The target was 2-amino-4-hydroxy-6-hydroxymethyldihydropteridine pyrophosphokinase from a Saprospiraceae bacterium.

Target sequence: MARIVLSLGSNIEPREKHLKKAIAEIADWSESALKVSNMYSTEPVGFRSEKDFLNLAVLFETSCSPAELLAKIHAVESKMGRIRTPGRVEDRIIDMDILFYDDLILNTDELSIPHPRLHERSFVLTPLLDIVPDLVHPILHKTIWELYDECKDLSEVRIVE

Starting minibinder sequence: MSDRERLDLLLKEFEENYQKLPPPEGEKFMKFRNALERKVEDVFEADPEGKGERAQKIINKTPLGLEIGAKKLREALEEDERRRQ

This is the structural model for those sequences.
Amino acid sequence: MARIVLSLGSNIEPREKHLKKAIAEIADWSESALKVSNMYSTEPVGFRSEKDFLNLAVLFETSCSPAELLAKIHAVESKMGRIRTPGRVEDRIIDMDILFYDDLILNTDELSIPHPRLHERSFVLTPLLDIVPDLVHPILHKTIWELYDECKDLSEVRIVE
Amino acid sequence: MSDRERLDLLLKEFEENYQKLPPPEGEKFMKFRNALERKVEDVFEADPEGKGERAQKIINKTPLGLEIGAKKLREALEEDERRRQ
């Protein structure tokens, strides 16, 4: 049984419905009750849509291996689809990232755990502070509290209630 | 009330609440609050009126962090109360 933390995001309307659908899929993978953060509105990063993302984090337990979990994530992202716009990076209806898999440190061509930039992103750390503030990063040896305090990303993040 | 005064009030309220916890439990909330207070102090030292874009982002981010922390603090206070019963 592994403790999993995922980051979920959507910037294509209806954003909340897309997130709830993804959460329902995760529930089928879980052997525990899900712990779901509040939903946050965040500024887009890079060349993504100018529309704000909705982001949240999910904590659960599963017996899936990292590879099985990645395959399930890709299946959900594919089932929900992508929007192709000429001349733009593809917008995804749902983005799902593995942030933590227990204390595992894994770096392959296809998967990096912990997610290599989670500590640099307010839209990741803010939902994590909500559900796993005491979780210790296995590489950085700092709690989510400490990572949130040290994060230099000043992108606007607002709670959605 | 100025942005600085508002942030100082929020920080004080947070401090008053975590002081109700036993020292080991309260210490993590103290560290969190002190880190936020330091950011507030640094931004107003560099931008006393708080009108710059960077200052405004920190002014807006600090209440969010305290709100999230306060929810966790309330959970800790409720759990401590149950243990005392």
């Amino acid at each position: 049984m592994a403790r999993i933390v995922l980051s979920l995001g959507s910037n294509i309307e209806p954003r909340e419905k897309h997130l709830k659908k993804a959460i329902a899929e995760i529930a089928d993978w879980s052997e525990s009750a899900l712990k779901v953060s509040n939903m946050y509105s965040t500024e887009p990063v890079g060349f993504r849509s100018e529309k704000d993302f909705l982001n949240l984090a999910v904590l659960f337990e599963t017996s899936c291996s990292p590879a099985e979990l990645l395959a399930k994530i890709h299946a959900v992202e594919s089932k929900m689809g992508r929007i192709r716009t000429p001349g733009r990076v593809e917008d995804r209806i749902i983005d799902m990232d593995i942030l933590f898999y227990d204390d595992l440190i894994l770096n392959t061509d296809e998967l990096s755990i912990p997610h290599p930039r989670l500590h640099e992103r307010s839209f990741v750390l803010t939902p994590l502070l909500d559900i796993v503030p005491d979780l210790v990063h296995p590489i950085l040896h700092k709690t989510i509290w400490e990572l949130y305090d040290e994060c230099k990303d000043l992108s606007e993040v607002r709670i959605v209630e | 009330m100025s942005d600085r005064e508002r942030l100082d009030l929020l920080l004080k309220e947070f401090e008053e609440n975590y002081q109700k916890l036993p020292p080991p439990e309260g210490e993590k909330f103290m560290k969190f609050r002190n880190a936020l207070e330091r950011k507030v102090e640094d931004v107003f030292e560099a931008d006393p009126e708080g009108k710059g874009e960077r200052a405004q982002k920190i002014i807006n981010k600090t209440p969010l962090g305290l709100e999230i922390g306060a929810k966790k603090l309330r959970e800790a206070l409720e759990e401590d109360e149950r243990r005392r019963q």

Every complex described here was modeled, and every binding outcome is a prediction drawn from those models, not a measurement.

The first candidate, with leucine in place of Phe29 in the binder's second helix, came out far behind the starting design in the prediction. Phe29 had rested against the target's Trp145, whereas the leucine version could not be placed reliably on the target. A smaller side chain without a ring may have supported the tryptophan less well. The starting design remained the incumbent, the best design so far.

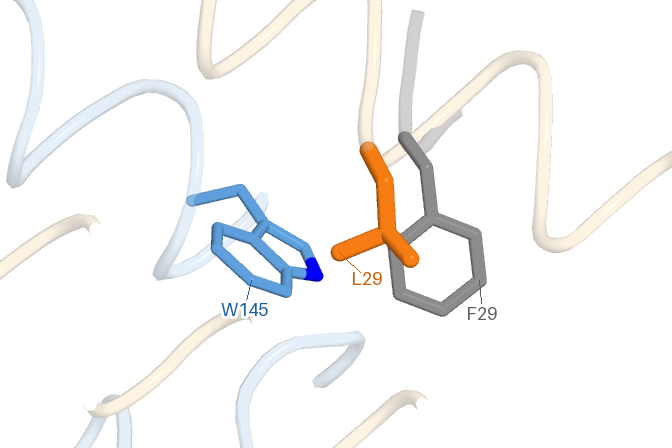
Leucine in place of binder Phe29 near target Trp145, with the old side chain gray, the new one orange and target residues blue. Dashes in these pictures mark polar contacts in a single prediction; the description keeps to bonds found in a majority of the models.

Glutamate in place of Asp42, further along the same helix, was neutral by the score. Neither residue made a lasting contact with the target, and the replacement preserved the negative charge. It was not kept.

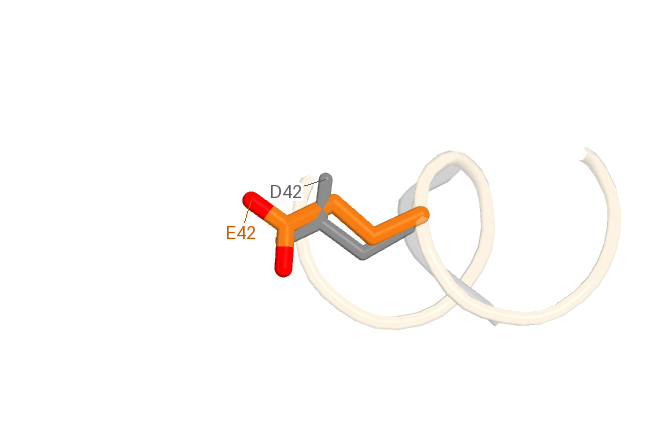
Glutamate in place of binder Asp42, with no target residue near enough to draw.

Isoleucine in place of Lys39, also in the second helix, was predicted to impair binding severely. The lysine had donated a hydrogen bond to the backbone of the target's Asp149. Isoleucine's side chain cannot make that bond, a plausible cause of the loss, although the modeled complex was too uncertain to confirm it.

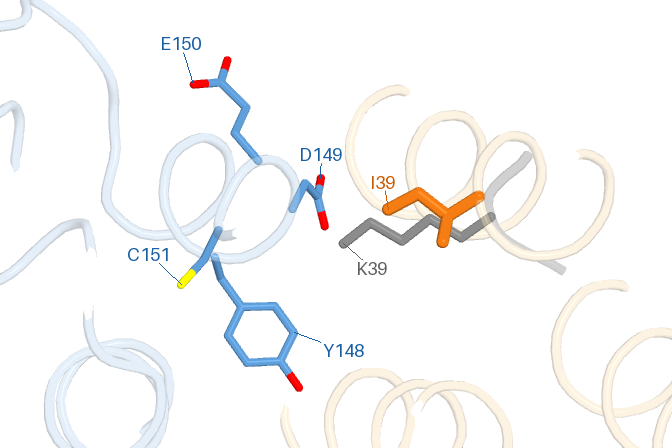
Isoleucine in place of binder Lys39, beside target residues Tyr148 to Cys151.

With methionine in place of Lys72, in the third helix, the predicted effect was negative. The lysine had hydrogen-bonded to the backbone of the target's Asp130 and touched Asp130, Pro133 and Trp145, but it also lay near the like charge of the target's Lys35. No dependable arrangement emerged with methionine. Removing the repulsion apparently did not make up for losing a hydrogen-bond donor.

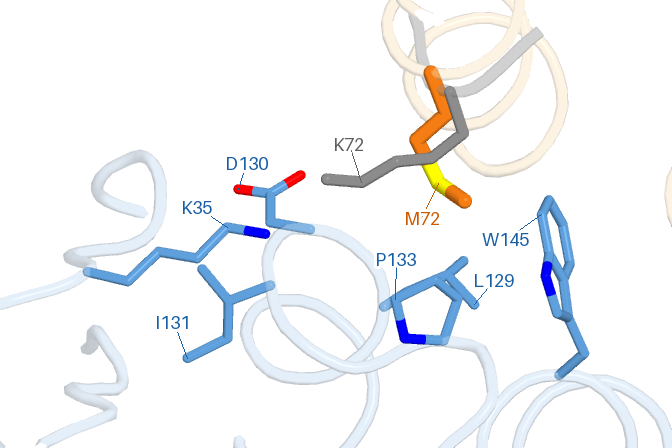
Methionine in place of binder Lys72, among target residues including Lys35, Asp130, Pro133 and Trp145.

Tyrosine in place of Phe44, in the second helix, came out ahead in the prediction. The replacement added a hydroxyl to the ring, but neither side chain held a steady contact with the target, so their contacts did not explain the gain. This candidate became the incumbent, and Tyr44 was carried forward.

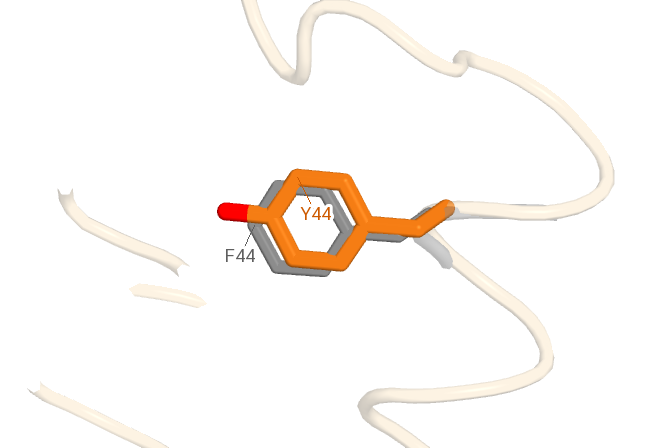
Tyrosine in place of binder Phe44, with no target residue within drawing range.

Methionine in place of Ala35, in the second helix, was predicted to destabilize the complex greatly. Both residues lay against the target's Asp149, but the surroundings changed. The binder's Lys61 gained hydrogen bonds with the target's Tyr148 and Cys151, and its Leu64 met the target's Thr126. Meanwhile, binder Phe32 lost contact with Asp149, and binder Lys71 lost a salt bridge to the target's Asp130. The longer side chain may have pushed the binder into a poorer fit.

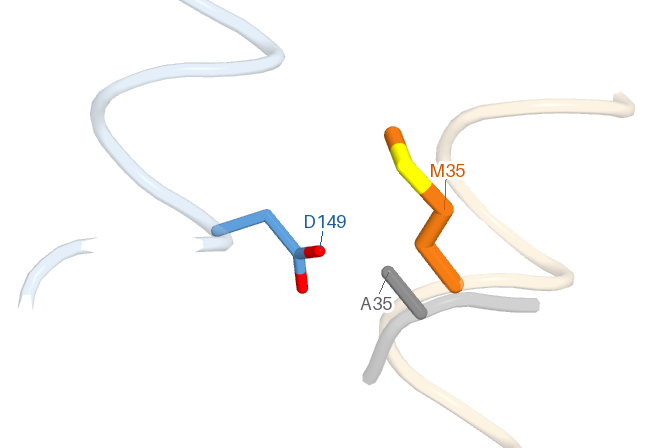
Methionine in place of binder Ala35, next to target Asp149.

The candidate with arginine in place of Lys39 was inferior to the incumbent by the score. Arginine retained both the positive charge and the hydrogen bond to the backbone of the target's Asp149, leaving no evident reason for the decline. Lysine stayed.

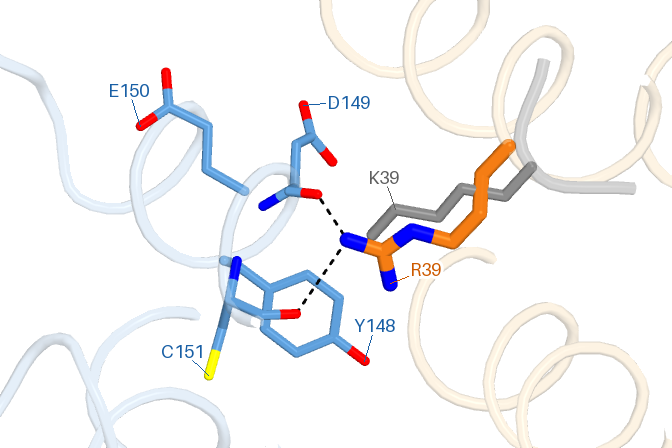
Arginine in place of binder Lys39, alongside target Tyr148, Asp149, Glu150 and Cys151.

Histidine in place of Lys72 was predicted to improve binding greatly. Where lysine had bonded to the target's backbone at Asp130 alone, histidine bonded at both Leu129 and Asp130, while still lying against Pro133 and Trp145. The like-charge encounter with the target's Lys35 disappeared, and the binder's Lys71 gained a hydrogen bond to the Asp130 backbone. A compact, mostly uncharged ring probably suited this site because it could ease repulsion and still form hydrogen bonds. The incumbent now carried both Tyr44 and His72.

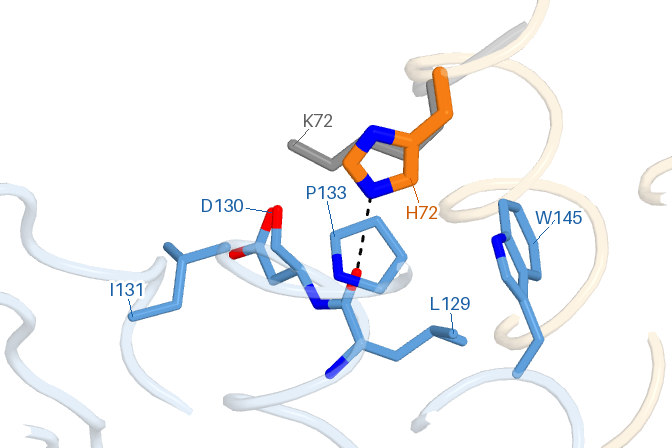
Histidine in place of binder Lys72, near target Leu129, Asp130, Pro133 and Trp145.

Lysine in place of Ile68, in the third helix, had a strongly negative predicted effect. Isoleucine had nestled against the target's Tyr40 and Leu129, and with lysine the binder's position became uncertain. Pressing a charged group into this hydrophobic patch would be expected to strip away its water at a high cost.

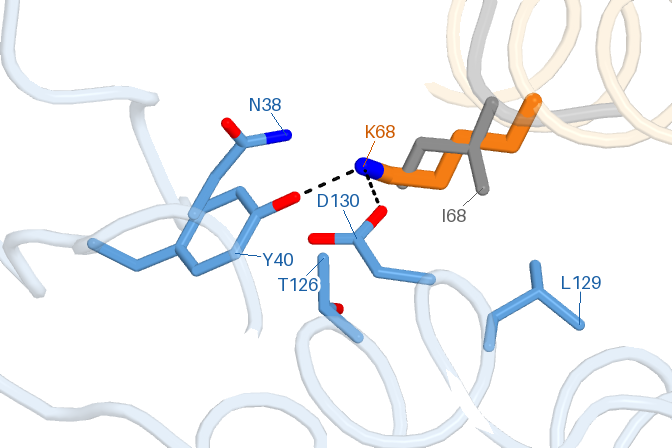
Lysine in place of binder Ile68, among target Asn38, Tyr40, Thr126, Leu129 and Asp130.

Serine in place of Lys28, in the second helix, fell far behind in the prediction. In the incumbent, the lysine formed a salt bridge with the target's Asp134 and leaned on Trp145. Serine scarcely reached either, and the bond from binder Lys71 to the target's Asp130 backbone also vanished. The position seemed to need lysine's length, its charge or both.

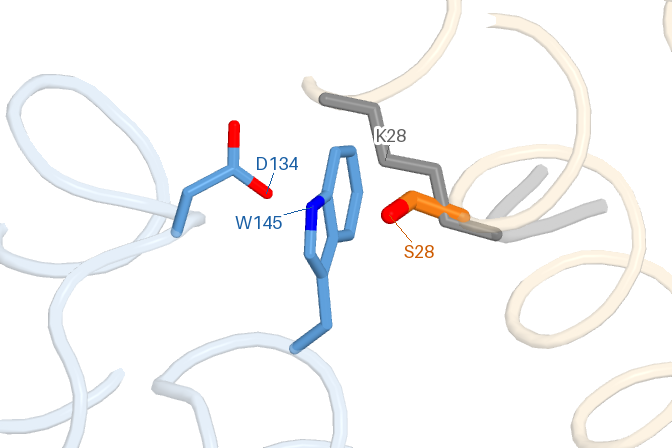
Serine in place of binder Lys28, near target Asp134 and Trp145.

Lysine in place of Arg54, in the third helix, left predicted binding essentially unchanged. Either residue could lie against the target's Leu154, suggesting that this contact did not depend on arginine's guanidinium group. The incumbent kept its arginine.

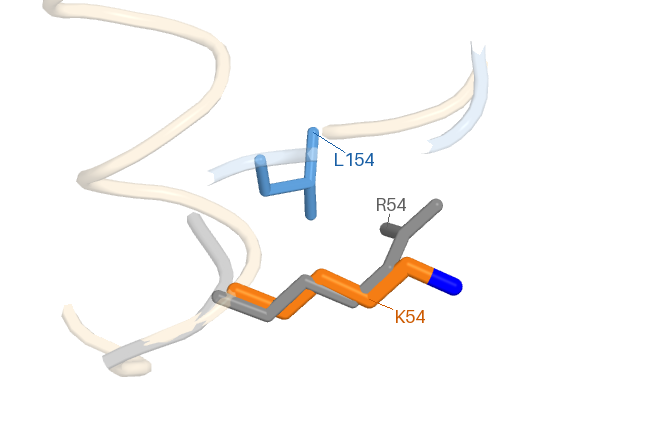
Lysine in place of binder Arg54, beside target Leu154.

Leucine in place of Phe29, now combined with Tyr44 and His72, was inferior by the score, though less markedly than before. This time leucine was modeled against the target's Trp145, as phenylalanine had been. The binder's Lys31 gained a salt bridge to the target's Glu146, and its Leu64 reached the target's Tyr40 and Thr126. That the candidate trailed despite these additions suggested that the aromatic ring was the better partner for tryptophan.

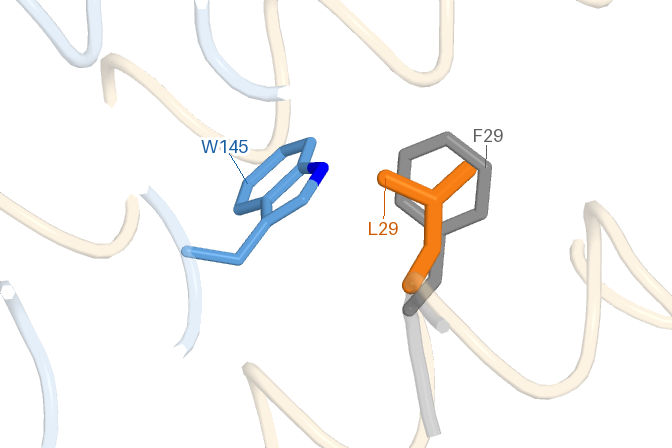
Leucine in place of binder Phe29, shown with target Trp145.

Tyrosine in place of His72 was predicted to destabilize the complex substantially. It kept the hydrogen bond to the target's Asp130 backbone and touched Asp130, Pro133 and Trp145, but lost the bond to Leu129. The binder's Lys71 also lost its bond to the Asp130 backbone, while binder Leu64 and Gly65 made new contacts. The larger ring may have been unable to reproduce histidine's bonding geometry.

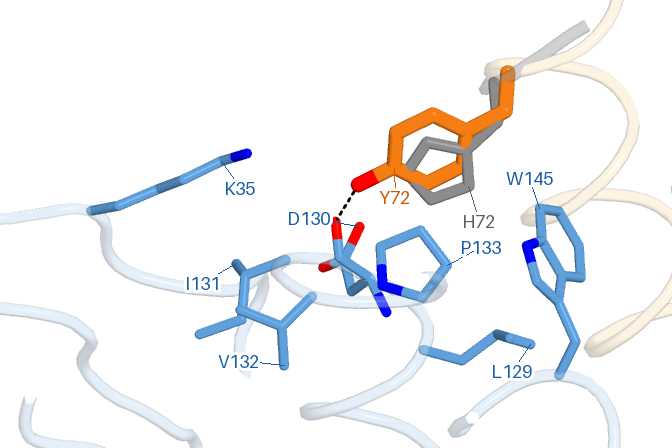
Tyrosine in place of binder His72, among target residues including Leu129, Asp130, Pro133 and Trp145.

With tyrosine in place of Ala35, the candidate came out far behind in the prediction. Alanine had simply touched the target's Asp149, whereas tyrosine also bonded to its backbone and reached Glu150. Elsewhere, binder Gly65 gained a hydrogen bond to the target's Tyr148, but binder Lys71 lost its own to the Asp130 backbone. As with methionine, added bulk seemed to disturb the overall fit more than the new contacts could repay.

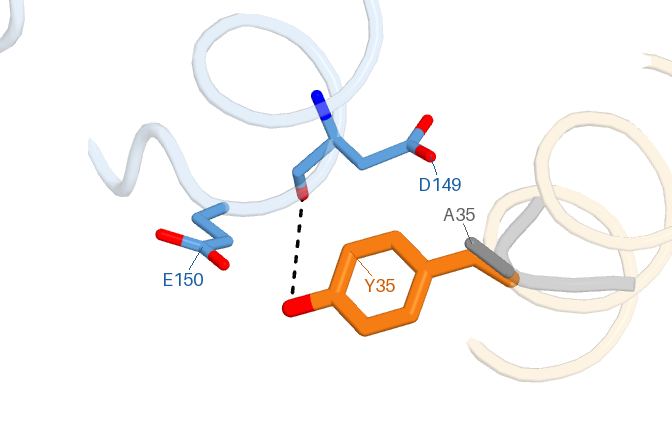
Tyrosine in place of binder Ala35, next to target Asp149 and Glu150.

Arginine in place of Lys39, tested now with His72 present, finished about level with the incumbent by the score. The hydrogen bond to the target's Asp149 backbone survived, although lysine's additional packing against that residue did not. Arginine was thus tolerated here but offered no advantage, and it was not adopted.

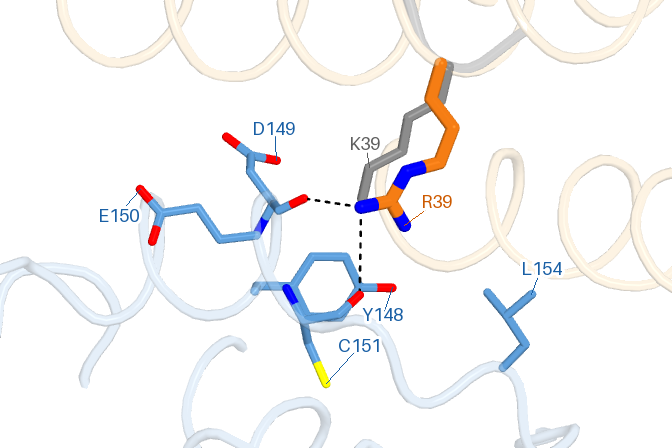
Arginine in place of binder Lys39, near target Tyr148 to Cys151 and Leu154.

Arginine in place of His72 was predicted to impair binding sharply. It added a salt bridge with the target's Asp130, kept the bond to that residue's backbone and still touched Pro133 and Trp145. However, the hydrogen bond to the target's Leu129 disappeared, as did the one from binder Lys71 to the Asp130 backbone. Tyrosine had lost the same two bonds, suggesting that this network mattered more than an extra charge pair.

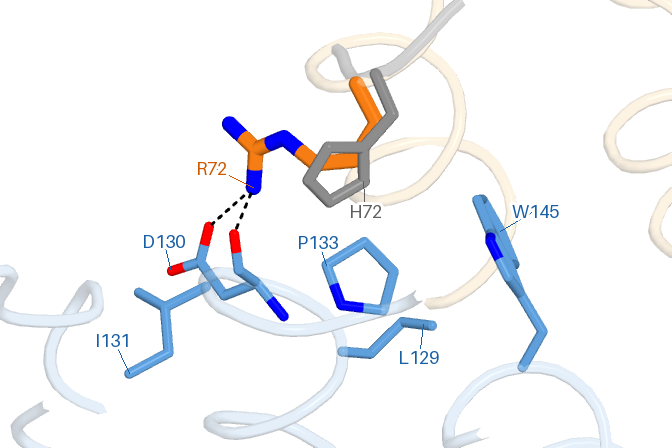
Arginine in place of binder His72, near target Leu129, Asp130, Pro133 and Trp145.

The best design overall therefore had tyrosine in place of Phe44 and histidine in place of Lys72. It was far superior to the starting design by the score, and its interface was modeled with confidence.

Final minibinder sequence: MSDRERLDLLLKEFEENYQKLPPPEGEKFMKFRNALERKVEDVYEADPEGKGERAQKIINKTPLGLEIGAKHLREALEEDERRRQ

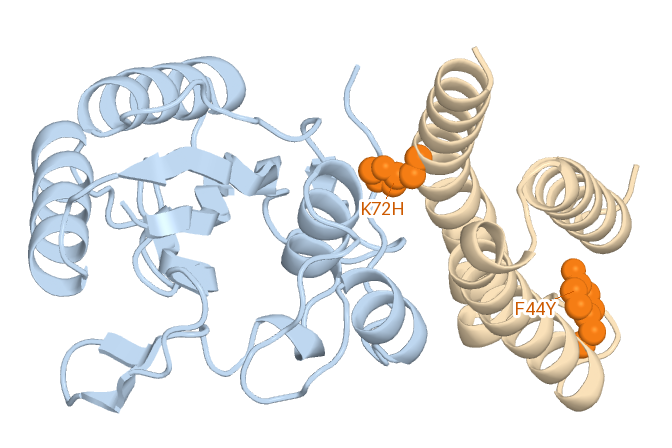
The whole final complex, with the target pale blue, the binder pale orange and the side chains that differ from the start as orange spheres.

For this target, the predictions favored a binder that engaged Trp145 and its surroundings with two helices. In the second helix, they favored aromatic Phe29 against the target's Trp145, long and positive Lys28 for Asp134, small Ala35 against Asp149, and a donor such as Lys39 for the Asp149 backbone. In the third, they favored hydrophobic Ile68 against the target's Tyr40 and Leu129, and His72 bonded to the Leu129 and Asp130 backbone, with Lys71 also engaging Asp130. Binder position 54 accepted arginine or lysine against the target's Leu154, and Tyr44 was preferred for reasons that remained unclear. The binder's Phe32, Lys57, Ile58, Lys61 and Leu64 completed the modeled interface but were never varied.

The predictions disfavored shortening binder residue 28, removing the ring at 29, adding bulk at 35, losing the donor at 39, placing a charge at 68, and exchanging His72 for a longer side chain. New contacts were a poor guide when they came at the expense of existing ones.